# Ranking antibody variants against a Novosphingobium carrier domain-containing protein

The target was a carrier domain-containing protein from Novosphingobium.

Target sequence: MDNAVSSPDLALREVLDAVLALGTARLAALGTDSPLFGAIPELDSMAIATLFGAIEERFDLFLDDDAISAETLETYGTLLDFVRAQCGC

Starting antibody Fv, numbered sequentially along each chain: VH: QITLKESGPTLVKPTQTLTLTCTFSGFSSFRWFIELSWIRQPPGKALEWLASILVYNFSYNNPSLKSRLTVTKDTSKNQVVLTMTNMDPVDTATYYCARTELNEELRNAIDIWGQGTLVTVSS VL: DIQMTQSPSSLSTSVGDRVTITCRASQDISDYLAWYQQKPGKAPKLLIYAASSLQSGVASRFSGSGSGTDFTFTISSLQPEDVATYFCQQSFGLSPTFGQGTKLEIK

All structures and outcomes described here were predicted by computation, not measured.

## Heavy-chain F58I/S59W with light-chain L94W

Scoring placed heavy-chain F58I/S59W with light-chain L94W below the starting design, which remained the running best. Heavy-chain F58 had rested against a hydrophobic patch formed by target F37, I48, F52, I68 and L73, while heavy-chain S59 only grazed target A70. Light-chain L94 had lain against target F37, D44 and S45.

The variant could not be positioned reliably on the target. Losing an aromatic ring or adding bulky tryptophans may have spoiled the fit, but this variant could not separate those effects.

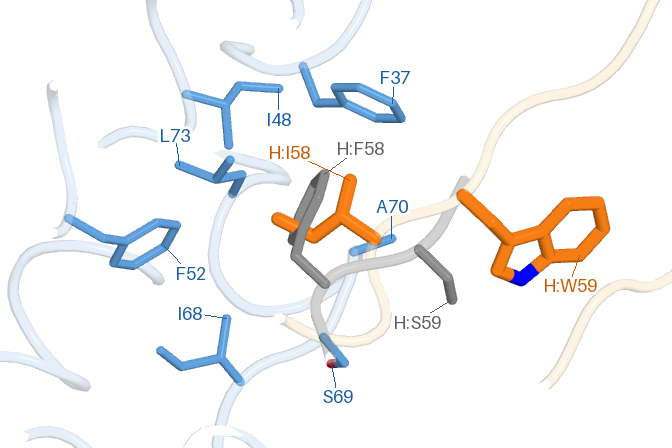
Heavy-chain F58I/S59W near target F37, I48, F52, I68 and L73, with old side chains in gray, new ones in orange and target residues in blue. Only one of the repeated predictions is pictured each time, with dashes for its possible hydrogen bonds; the text follows the consensus of the predictions, so the two can differ.

## Light-chain S95F

Light-chain S95F likely made the antibody a tighter binder than the running best. This CDR-L3 serine had made no consistent contact, whereas phenylalanine reached target F37, suggesting a benefit from covering more of that nonpolar ring.

Elsewhere, heavy-chain N108 gained a hydrogen bond to target D44, while heavy-chain N57 and T75 lost theirs to target D65. The mutation was carried forward.

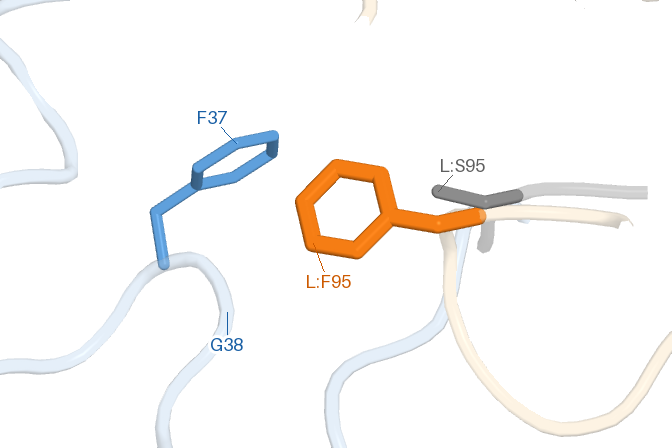
Light-chain S95F beside target F37 and G38.

## Heavy-chain L54I

Heavy-chain L54I, when placed in the running best, shifted predicted binding favorably. The CDR-H2 leucine had leaned on target A49, while isoleucine met the neighboring I48, which light-chain L94 now touched too.

Isoleucine is the same size as leucine but branches closer to the backbone, so the gain probably reflected a better shape match to the target helix. It joined the running best.

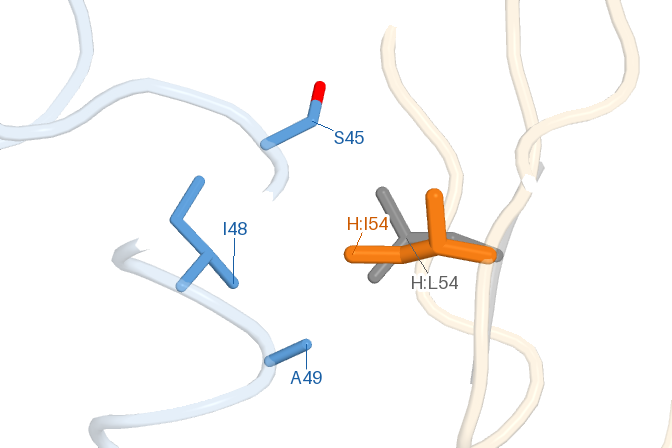
Heavy-chain L54I with target S45, I48 and A49.

## Heavy-chain S29L/F30Y/D111E

With heavy-chain S29L/F30Y/D111E in place, the binder outperformed the running best in the predictions. Positions 29 in CDR-H1 and 111 in CDR-H3 had no lasting target contact before or after, and the new Y30 only brushed target F62 and D65.

Next door, however, heavy-chain R31 gained a salt bridge to target E56, contact with F62 and a hydrogen bond to the L63 backbone. Heavy-chain W32, F33 and F58 lost their contacts with target G53, M46 and I68, respectively. The benefit may have come indirectly, from a better seating of CDR-H1, though no single mutation could be credited. All three were kept.

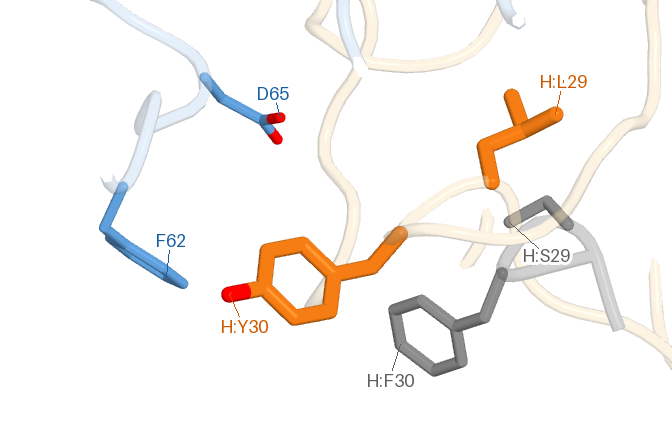
Heavy-chain S29L/F30Y with target F62 and D65.

## Heavy-chain R31K/Y60D with light-chain G93P

The form carrying heavy-chain R31K/Y60D and light-chain G93P was predicted to perform far worse than the running best. Heavy-chain R31 had engaged target E56, F62 and L63, and heavy-chain Y60 had touched target F37 while hydrogen bonding to S45. Light-chain G93 had just skimmed target P41 and D44.

No dependable model of this complex emerged. Lysine lacks arginine's broad hydrogen-bonding group, aspartate would put charge beside a nonpolar ring, and proline restricts the backbone. Any of these might have contributed, and none was kept.

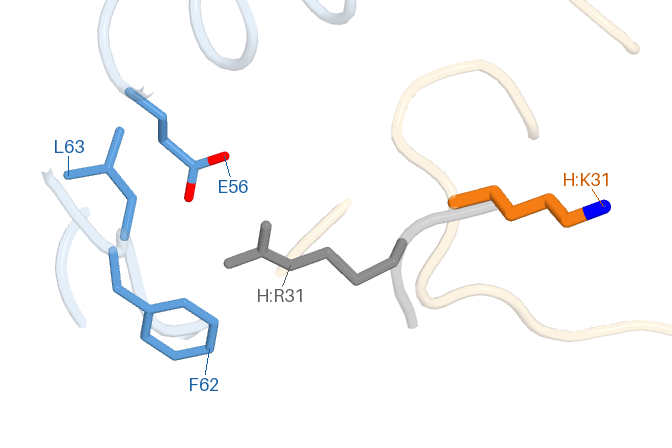
Heavy-chain R31K, overlaid on the earlier design's pose, with target E56, F62 and L63.

## Heavy-chain E35Q

Heavy-chain E35Q probably made little difference to binding. Glutamate and glutamine at this CDR-H1 position both hydrogen bonded to target S45, suggesting that the serine hydroxyl did not need a charged partner. The running best retained glutamate.

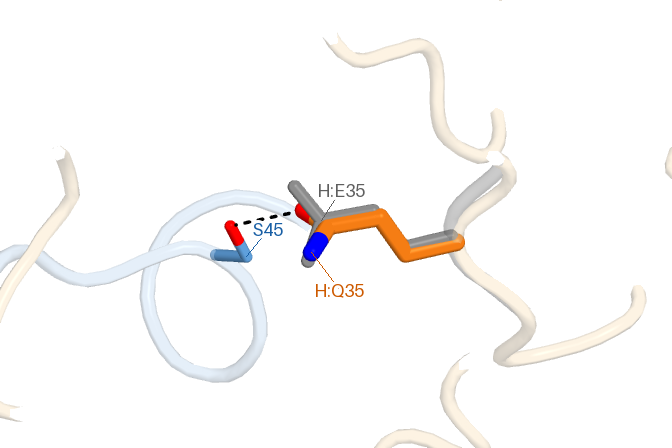
Heavy-chain E35Q beside target S45.

## Light-chain L94W

Scoring of light-chain L94W alone placed it far below the running best. Leucine had fitted against target F37, D44 and I48, but tryptophan held only F37. Heavy-chain N108 lost its hydrogen bond to target D44, light-chain F92 left target P41, and heavy-chain Y30 replaced N57 against target D65.

The large indole was probably too bulky for this site and disturbed its neighbors. Leucine stayed.

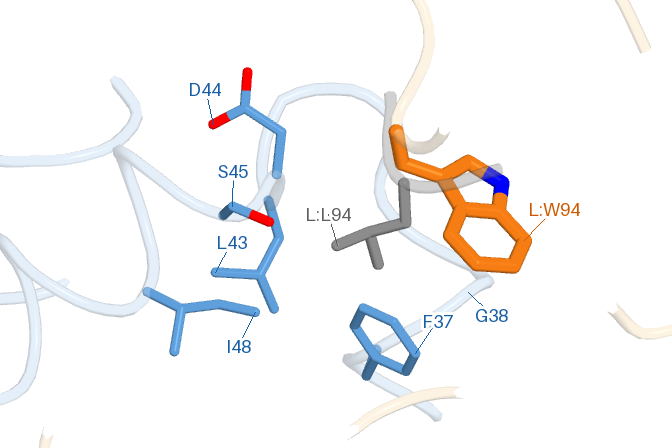
Light-chain L94W among target F37, G38, L43, D44, S45 and I48.

## Heavy-chain L102P

Heavy-chain L102P likely made the antibody a much looser binder than the running best. Leucine in CDR-H3 had covered target S45 and M46, whereas proline scarcely reached M46. Heavy-chain Y60 also lost its hydrogen bond to target S45.

Proline's short, rigid ring probably gave up hydrophobic contact and may have reshaped the loop. New contacts between heavy-chain F58 and target I68, S69 and A70 did not compensate, and the mutation was dropped.

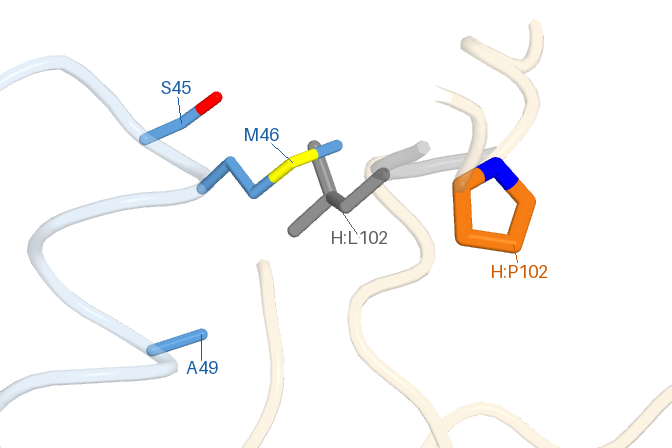
Heavy-chain L102P with target S45, M46 and A49.

## Heavy-chain N103D

Heavy-chain N103D, when placed in the running best, left predicted binding about where it was. Both asparagine and aspartate made only glancing contact with target M46, so the added charge in CDR-H3 apparently had little to act on. The running best was unchanged.

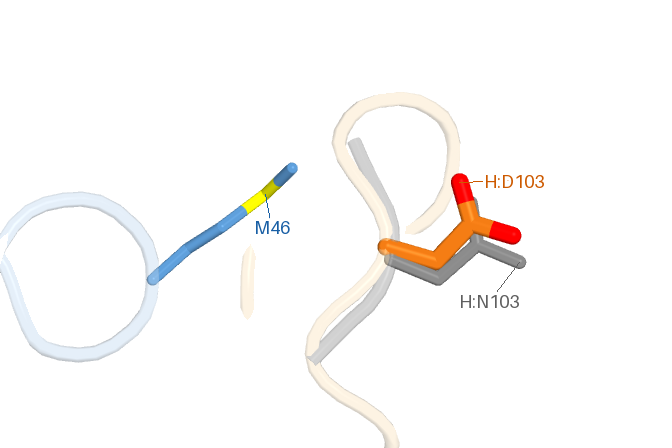
Heavy-chain N103D near target M46.

## Heavy-chain F33R/V55N/Y56F

With heavy-chain F33R/V55N/Y56F in place, the modelled binder underperformed the running best. F33 had lain across target A49 and T50, while arginine kept only T50 and hydrogen bonded to it. Asparagine at 55 preserved valine's contact with target A49 and added a hydrogen bond to its backbone. Phenylalanine at 56 still met target F52, E56, L63 and I68 but lacked tyrosine's hydrogen bond to E56.

Heavy-chain Y60 also lost its hydrogen bond to target S45, and heavy-chain K73 its salt bridge to target D65. The new polar contacts apparently did not repay the combined losses, and the variant was set aside.

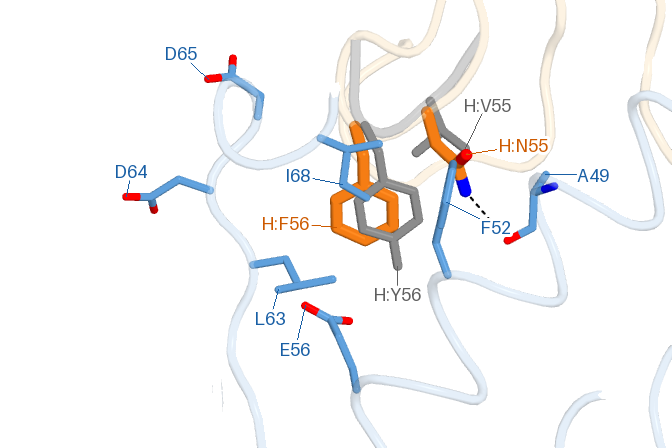
Heavy-chain V55N/Y56F near target A49, F52, E56, L63 and I68.

## Heavy-chain N103F

Against the target, the heavy-chain N103F form was predicted to perform on a par with the running best. Like asparagine, the larger ring only grazed target M46, which suggested a position at the rim of the interface. Heavy-chain Y60 exchanged its hydrogen bond to target S45 for simple contact. The mutation was not adopted.

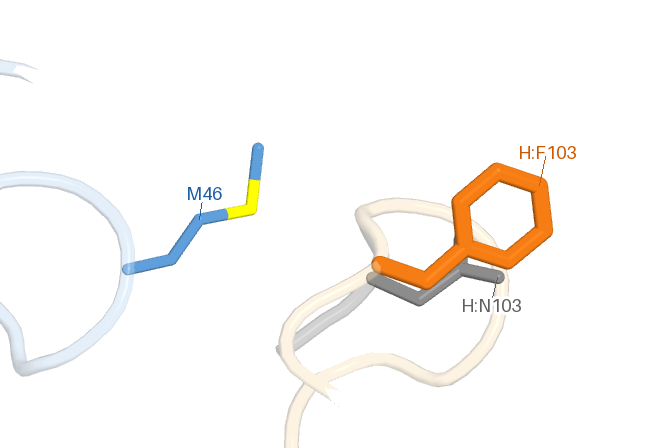
Heavy-chain N103F near target M46.

## Heavy-chain Y56L

Heavy-chain Y56L probably impaired binding severely. Leucine still reached target F52, L63 and I68, but lost both the contact and the hydrogen bond that tyrosine had made with E56. Heavy-chain N57 parted from target D65, although heavy-chain F33 and F58 regained target M46 and I68, respectively.

Hydrophobicity alone seemed insufficient at this CDR-H2 position. Tyrosine, which stayed, offered both a broad ring for the nonpolar patch and a hydroxyl for the acid beside it.

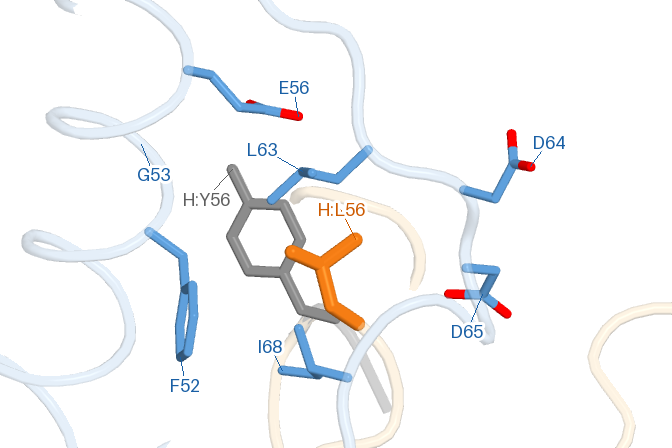
Heavy-chain Y56L near target F52, E56, L63, D65 and I68.

## Heavy-chain F33S

Scoring placed heavy-chain F33S below the running best. Phenylalanine had covered target A49 and T50, while serine made no persistent contact. With no contacts changing elsewhere, the likely cost was leaving that stretch of helix uncovered. Phenylalanine was retained.

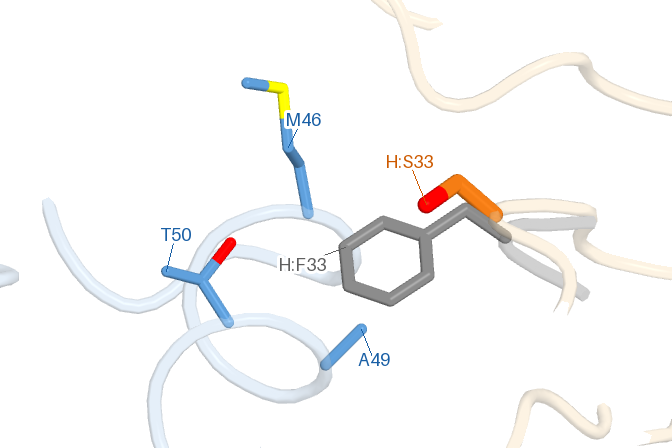
Heavy-chain F33S with target M46, A49 and T50.

## Heavy-chain Y30F/F33L/E35H

Heavy-chain Y30F/F33L/E35H likely made the antibody a far looser binder than the running best. Position 30 lost its light touch on target F62 and D65, and leucine at 33 no longer held target A49 or T50. Histidine at 35 kept the hydrogen bond to target S45 and also pressed against it, while heavy-chain F58 gained target I68, S69 and A70.

The missing ring at 33 fitted the F33S result, but crowding by histidine or the reversal at 30 could also have mattered. None was carried forward.

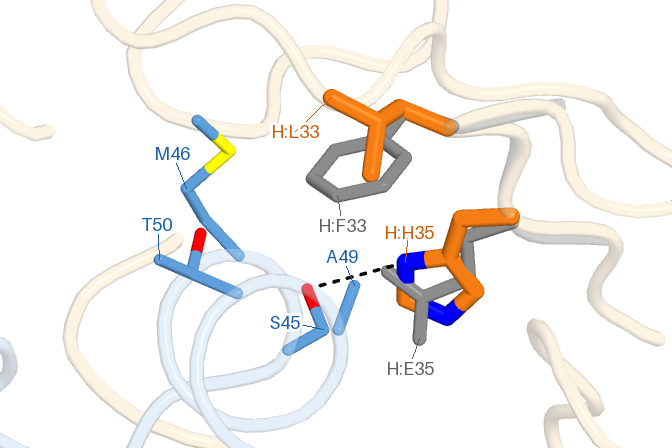
Heavy-chain F33L/E35H with target S45, M46, A49 and T50.

## Heavy-chain E104S

Heavy-chain E104S left predicted binding essentially unchanged. Serine maintained glutamate's contact with target M46, so neither length nor charge appeared necessary at this CDR-H3 position. Heavy-chain Y60 again traded its hydrogen bond for simple contact with target S45, which light-chain L94 also touched. The running best stood.

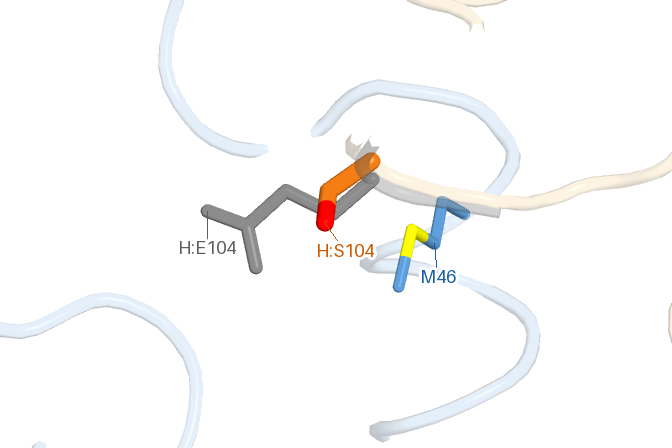
Heavy-chain E104S beside target M46.

## The final design

The overall best combined light-chain S95F with heavy-chain S29L/F30Y/L54I/D111E. It ranked far above the start, and its interface was predicted with confidence.

Final sequence: VH: QITLKESGPTLVKPTQTLTLTCTFSGFSLYRWFIELSWIRQPPGKALEWLASIIVYNFSYNNPSLKSRLTVTKDTSKNQVVLTMTNMDPVDTATYYCARTELNEELRNAIEIWGQGTLVTVSS VL: DIQMTQSPSSLSTSVGDRVTITCRASQDISDYLAWYQQKPGKAPKLLIYAASSLQSGVASRFSGSGSGTDFTFTISSLQPEDVATYFCQQSFGLFPTFGQGTKLEIK

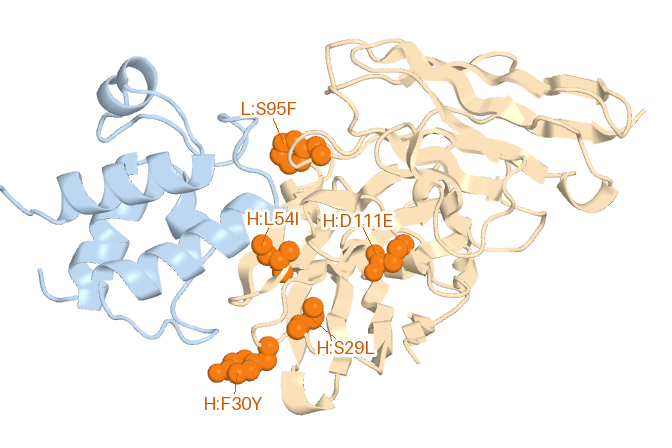
The whole final complex, with the target in pale blue, the binder in pale orange and side chains that differ from the start as orange spheres.

## What this target wants from a binder

The predictions favored well-fitted hydrophobic side chains around target F37 and I48: phenylalanine at light-chain 95, leucine at light-chain 94 and isoleucine at heavy-chain 54. Heavy-chain F58 and Y60 added aromatic contact there, though neither was mutated alone. The predictions also favored heavy-chain L102 against target S45 and M46, heavy-chain F33 across target A49 and T50, and heavy-chain Y56 spanning target F52, E56, L63 and I68.

Around this core, the best model paired target E56, D65 and D44 with heavy-chain R31, K73 and N108, respectively. Heavy-chain 35 accepted glutamate or glutamine as a partner for target S45, and heavy-chain 103 and 104 tolerated the mutations tried. The clearest changes to avoid, according to the predictions, were tryptophan at light-chain 94, proline at heavy-chain 102, and loss of the aromatic side chain at heavy-chain 33 or 56.